The target is the NAD/NADP transhydrogenase alpha subunit from Bacillales.

Target sequence: MKCIAVYTNSFELFSDIFEQVINTPLADNEEKVIEGITVSESGEVPQNYIDKMKTKTEVVVMKVKDSDITILQHRDVFEIFLPEKEKVVMS

Starting nanobody, numbered sequentially along the chain: QLQLVESGGGLVQAGGSMRLSCAASGTITRGAMGWHRQAPGKQRELVALIEGRIQKTDDSVKGRFTISRDNTKNTVYLQMNSLKVEDTAVYYCAAKLSRDVDEDYWGQGTQVTVSS

Nothing here was measured: all structures and effects on binding are a model's predictions.

## Step 1: R53P

The binder's R53, in CDR2, forms a salt bridge with the target's E19, rests against V64 and hydrogen-bonds to the backbone of K65. Does R53P make this a better binder in the model?

No, a far worse one, with no reliable placement on the target. Proline lacks both the charge and a backbone NH, so it probably disrupts the salt bridge and the backbone pairing together.

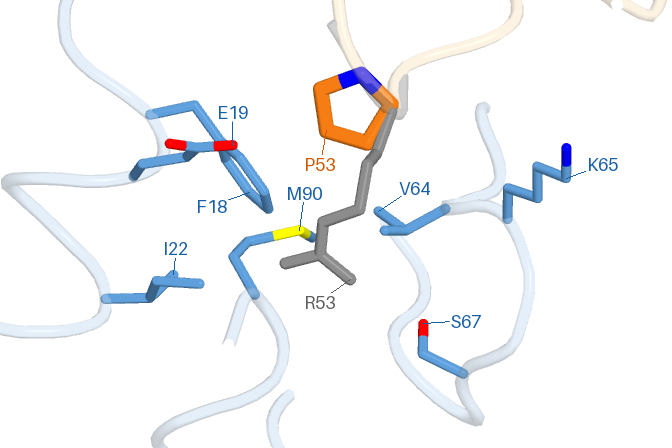
R53P, with the old side chain in gray, the new one in orange and target residues including E19, V64 and K65 in blue. The close-ups each come from a single predicted structure, whose polar contacts are dashed; the text goes by what most predictions agree on, which may be fewer bonds.

## Step 2: R53K

Is predicted binding worse or better with R53K, which keeps a positive charge where arginine meets the target's E19 and K65?

Far worse, and the complex becomes uncertain. Charge alone seems insufficient: arginine's longer reach and broad hydrogen-bonding tip may be needed.

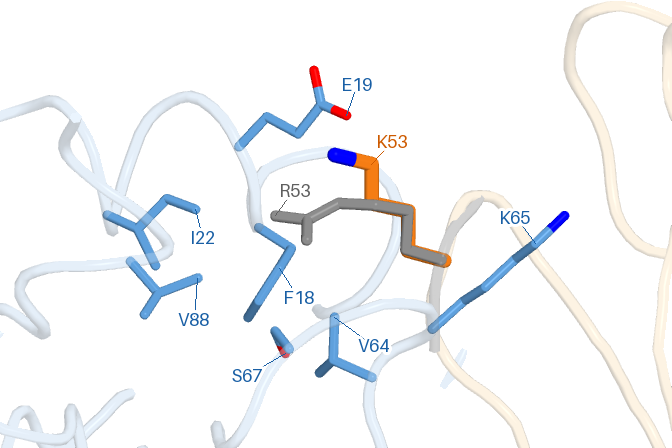
R53K beside the target's E19, V64 and K65.

## Step 3: A32S and E51K

A32, in CDR1, has no steady contact, while E51, in CDR2, touches the target's F11 and S15 near the like-charged D16. Do A32S and E51K cost any predicted binding?

No, the design gains and becomes the current lead. S32 hydrogen-bonds to the target's E12, K51 forms salt bridges with E12 and D16, and the binder's R99 gains one with E35. Relief of charge repulsion is a likely contributor, though neither replacement is tested alone.

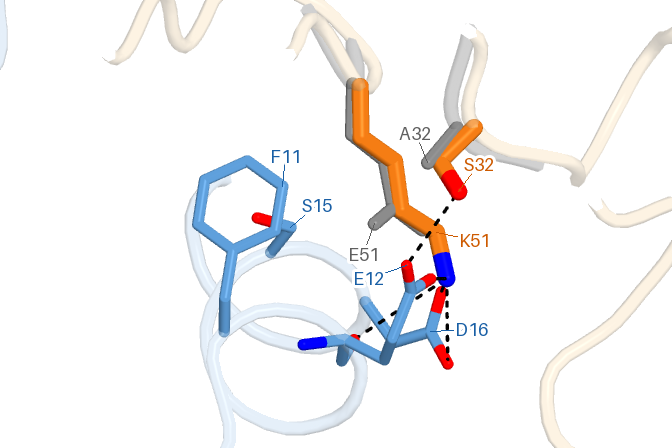
E51K and A32S with the target's F11, E12, S15 and D16.

## Step 4: K51N and K96R

K51 pairs with the target's E12 and D16, and K96, in CDR3, leans on E12. Are K51N and K96R predicted to improve the binder?

Yes, and both join the current lead. N51 hydrogen-bonds to the target's S15 and D16, R96 forms a salt bridge with E12, and the binder's K56 gains a hydrogen bond to Q73. Position 96 may be taking over the charge pairing, but the two effects cannot be separated.

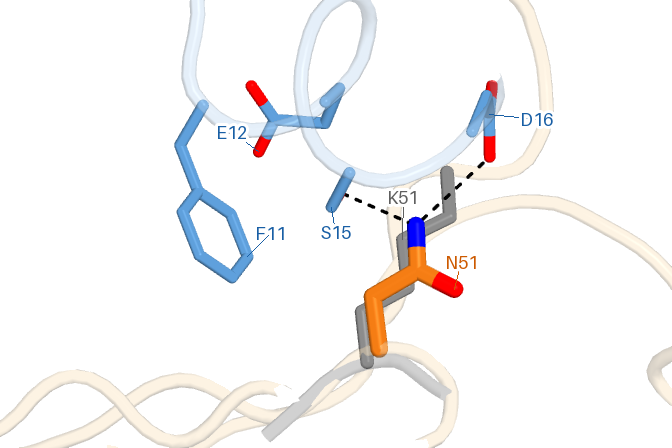
K51N among the target's F11, E12, S15 and D16.

## Step 5: L49T and R99W

L49, in CDR2, lies against the target's F11, while R99, in CDR3, touches L13 and pairs with E35. Is modelled binding worse or better with L49T and R99W?

Much worse, with no dependable bound structure. Losing hydrophobic cover on F11 along with a salt bridge could explain it.

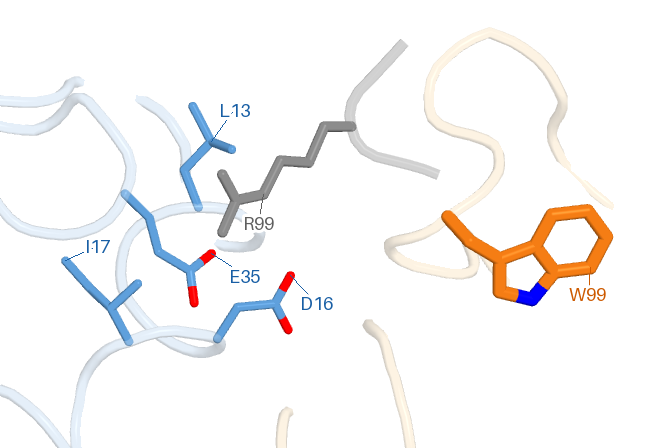
R99W laid onto the earlier pose, near the target's L13, D16 and E35.

## Step 6: R30L and G31E

In CDR1, R30 forms salt bridges with the target's D16 and E35, and the backbone of G31 hydrogen-bonds to D16. Do R30L and G31E cost anything?

Yes, predicted binding falls. Neither new residue keeps a steady contact. Removing a positive charge and adding a negative one probably suits this acidic patch poorly.

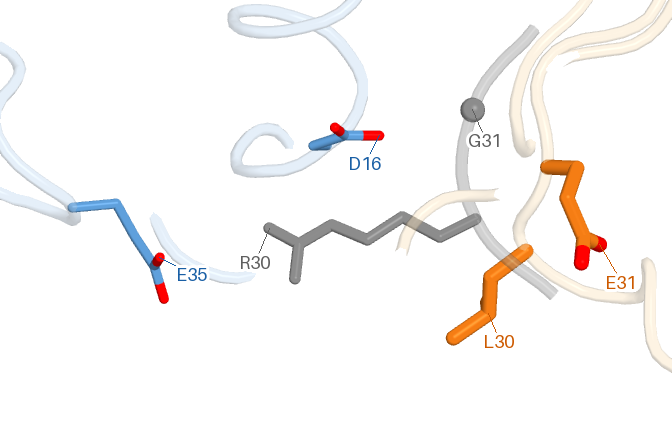
R30L and G31E with the target's D16 and E35.

## Step 7: R53W and I54S

R53 holds the target's E19 and K65, and its CDR2 neighbour I54 nestles among the target's F11, F14, S15, F18, M62 and I71. Do R53W and I54S make a better binder in the model?

No, a far worse one that cannot be placed with confidence. Tryptophan cannot form the salt bridge, and serine is probably too small and polar for this hydrophobic pocket.

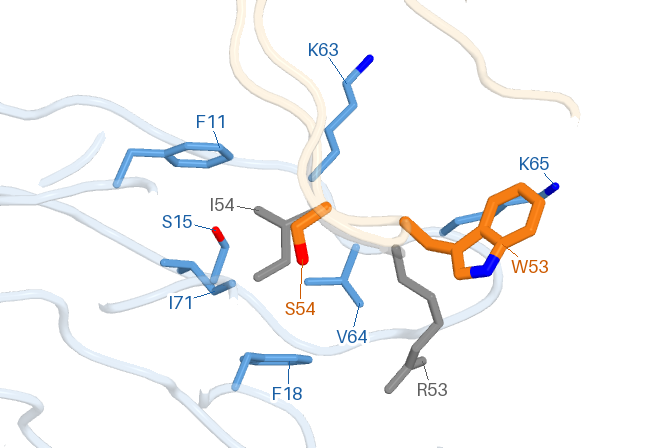
R53W and I54S laid onto the earlier pose, with the target's F11, F18, K65 and I71.

## Step 8: I54D

Is predicted binding worse or better with I54D, which changes only the isoleucine in the target's phenylalanine-lined pocket?

Far worse, and no convincing complex emerges. Burying a carboxylate among nonpolar side chains likely strips away its water with little in return.

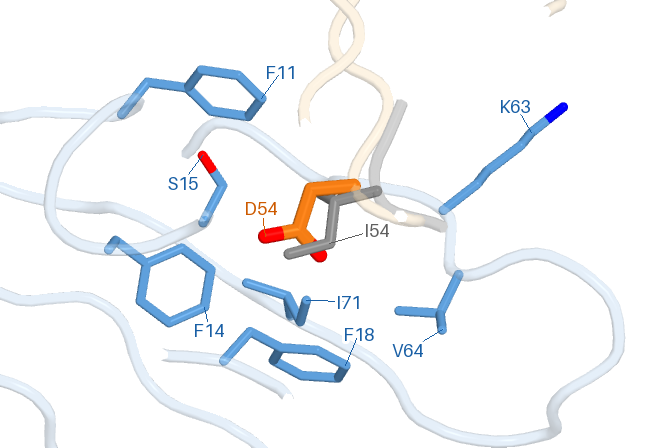
I54D laid onto the earlier pose, among the target's F11, F14, F18 and I71.

## Step 9: L49Y and R53G

L49 touches the target's F11, and R53 engages E19, V64 and K65. Is there a predicted cost to L49Y and R53G?

Yes, a large one, leaving the binder's position unresolved. Glycine removes arginine's side chain and may loosen the loop, while tyrosine may crowd F11.

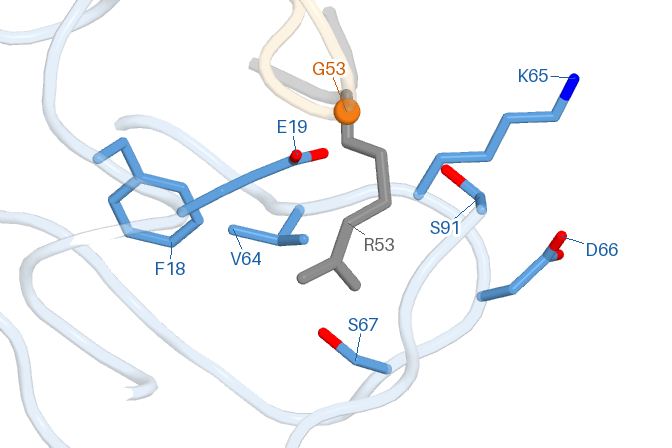
R53G beside the target's E19, V64 and K65.

## Step 10: I54L

I54 reaches the target's I71 as well as the pocket's aromatic rings. Does I54L, a swap for its isomer, improve predicted binding?

No, it worsens it. Leucine stays in the pocket but trades contact with the target's I71 for V64. With size and hydrophobicity so similar, the branching of the side chain seems to matter.

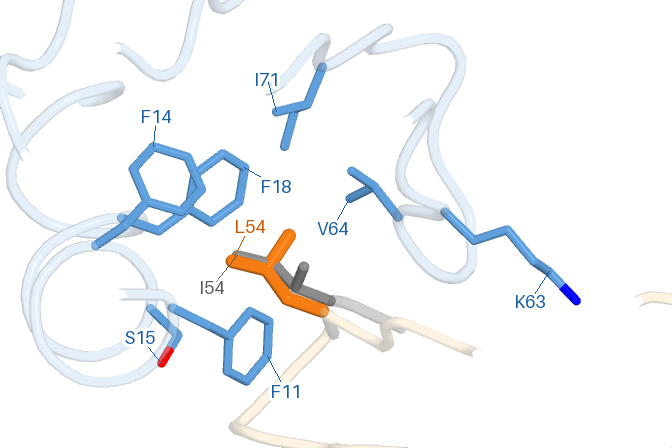
I54L with the target's F11, F14, F18, V64 and I71.

## Step 11: R53S and K56G

R53 pairs with the target's E19, while K56, also in CDR2, lies across F11, V60 and M62 and hydrogen-bonds to Q73. Is computed binding worse or better with R53S and K56G?

Far worse, without a trustworthy bound arrangement. Losing both long side chains presumably removes support on either side of the binder's I54.

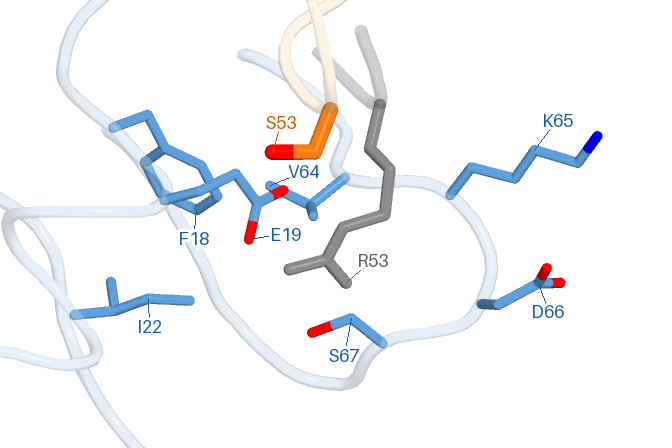
R53S laid onto the earlier pose, near the target's E19, V64 and K65.

## Step 12: I54N

Does I54N, which puts a neutral amide where isoleucine meets the target's F11, F14 and F18, cost any predicted binding?

Yes, a great deal, and the model cannot settle on a complex. The pocket appears to reject polarity even without a charge.

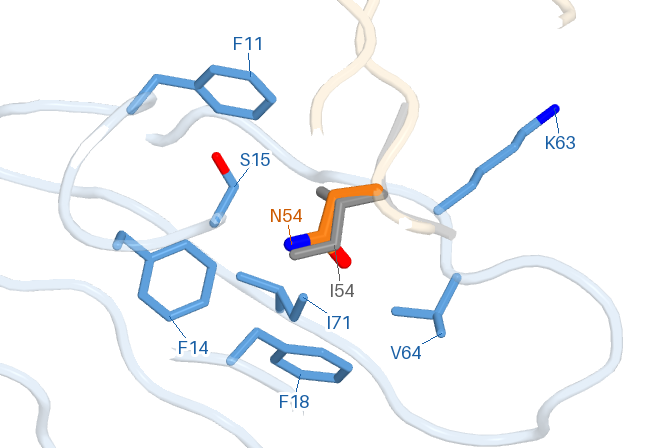
I54N laid onto the earlier pose, among the target's F11, F14, F18 and I71.

## Step 13: N51A

N51 touches the target's F11 and hydrogen-bonds to S15 and D16. Does N51A make this a better binder in the model?

Yes, and this becomes the current lead. A51 touches only F11, while the binder's S32 and S98 now sit against the target's E12. The binder's K56 loses its hydrogen bond to Q73, and R96 its salt bridge with E12. The contacts do not clearly explain the gain, though a small side chain may let the neighbouring loops settle closer.

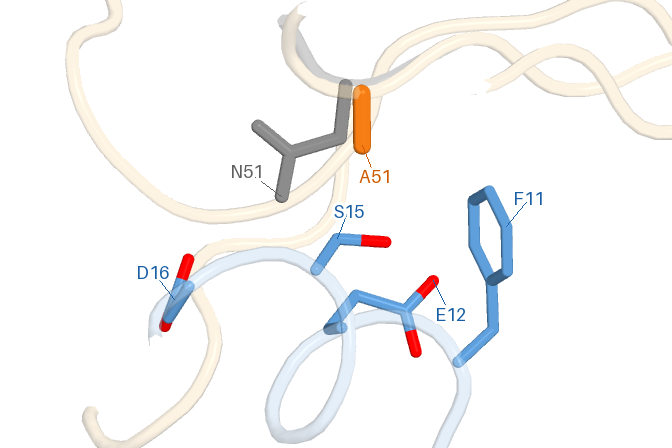
N51A with the target's F11, E12, S15 and D16.

## Step 14: S32G and I54L

S32 touches the target's F11 and hydrogen-bonds to E12, and I54 fills the pocket as far as I71. Is predicted binding worse or better with S32G and I54L?

Far worse. G32 has no steady contact, L54 misses I71, and the binder's R30 loses both salt bridges, although K56 and R96 regain their polar contacts. I54L alone cost less in an earlier design, which suggests that losing the serine adds to the damage.

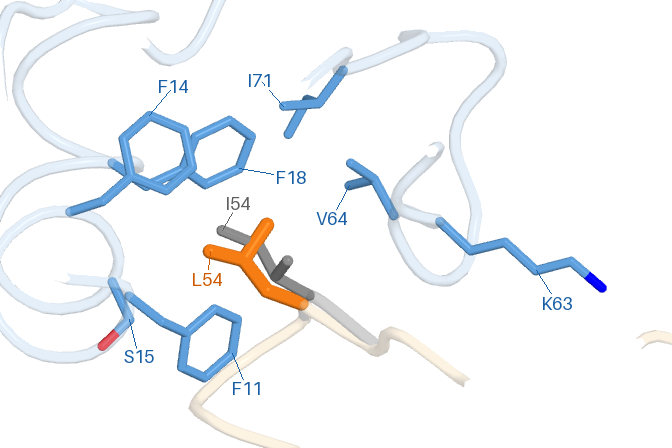
I54L amid the target's F11, F14, F18 and I71.

## Step 15: R99W

In the current lead, R99 only grazes the target's E35. Does R99W on its own cost anything?

Yes, modelled binding drops. Tryptophan lies against the target's E12 and L13, but the binder's R30 loses its salt bridge with E35, and S98 its contacts with E12 and D16. The bulky ring may displace its neighbours, and the lost charge may matter near so many acids.

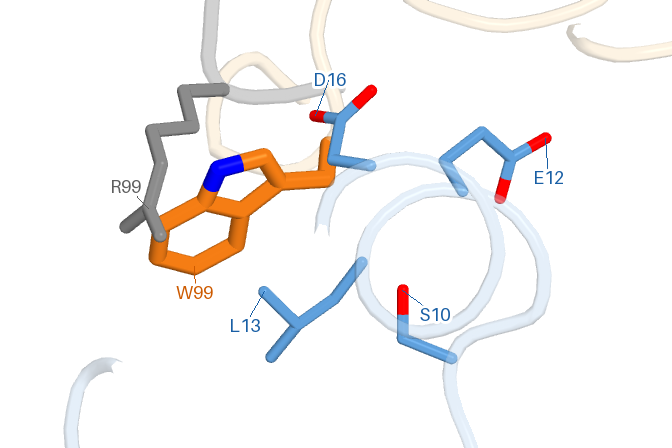
R99W with the old binder laid onto the new pose, near the target's E12, L13 and D16.

## Step 16: S32F and R99Y

S32 sits against the target's F11 and E12, with R99 at the edge of E35. Are S32F and R99Y expected to improve binding?

No, the design is far worse and has no clear docking position. Phenylalanine cannot make serine's hydrogen bond and probably lacks room, though the tyrosine may share the blame.

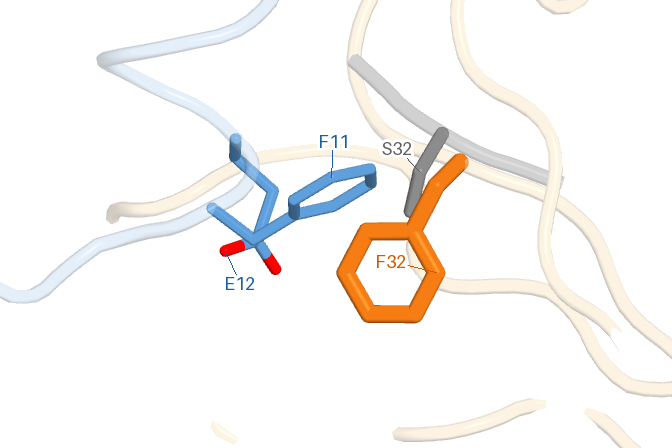
S32F beside the target's F11 and E12.

## Step 17: I54L and K56Y

I54 and K56 both touch the target's F11 and M62, with I54 also reaching I71 and K56 reaching V60. Is predicted binding worse or better with I54L and K56Y?

Much worse. L54 loses M62 and I71, and Y56 keeps only V60. A rigid ring probably cannot follow the surface as lysine's flexible chain does, compounding leucine's poorer fit.

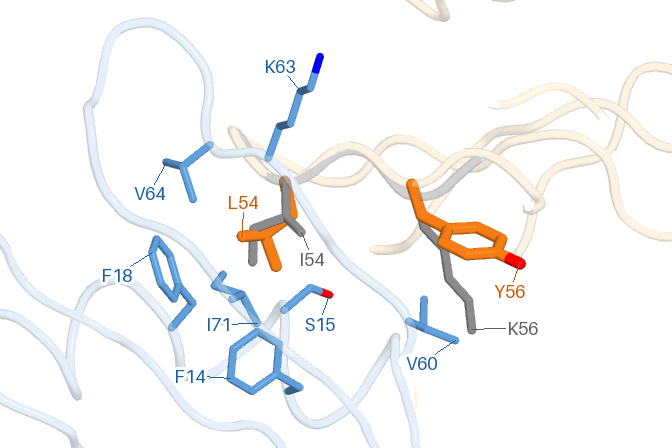
I54L and K56Y with the target's F14, F18, V60 and I71.

## The best design

The design from step 13 ranks highest, carrying A32S, E51A and K96R relative to the start. It is predicted to bind far better than the starting nanobody, with moderate confidence in its modelled interface.

Its sequence: QLQLVESGGGLVQAGGSMRLSCAASGTITRGSMGWHRQAPGKQRELVALIAGRIQKTDDSVKGRFTISRDNTKNTVYLQMNSLKVEDTAVYYCAARLSRDVDEDYWGQGTQVTVSS

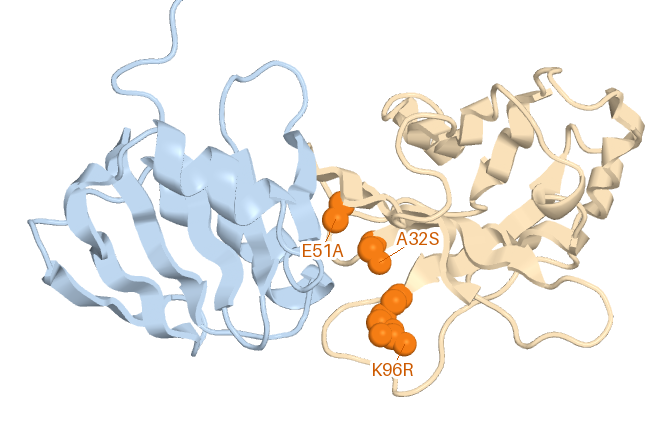
The whole final complex, with the target in pale blue, the binder in pale orange and the side chains that differ from the start as orange spheres.

## What does this target want from a binder?

The predictions favor an interface built on CDR2. Isoleucine at 54 fills the hydrophobic pocket, arginine at 53 pairs with the target's E19, and the backbones of R53 and Q55 hydrogen-bond to the target's K65 and K63. The binder's L49 and K56 lay aliphatic chains against F11, though both were changed only alongside other positions.

Around the target's acidic E12, D16 and E35, they favor arginines at binder positions 30, 96 and 99, together with small residues: glycine at 31, serine at 32 and alanine at 51. Of these, only 51 and 99 were tested singly.

They argue against polar residues or even leucine at 54, any of the tested replacements at 53, acidic side chains facing the target's D16, and aromatic bulk at 99 and probably at 32 and 56.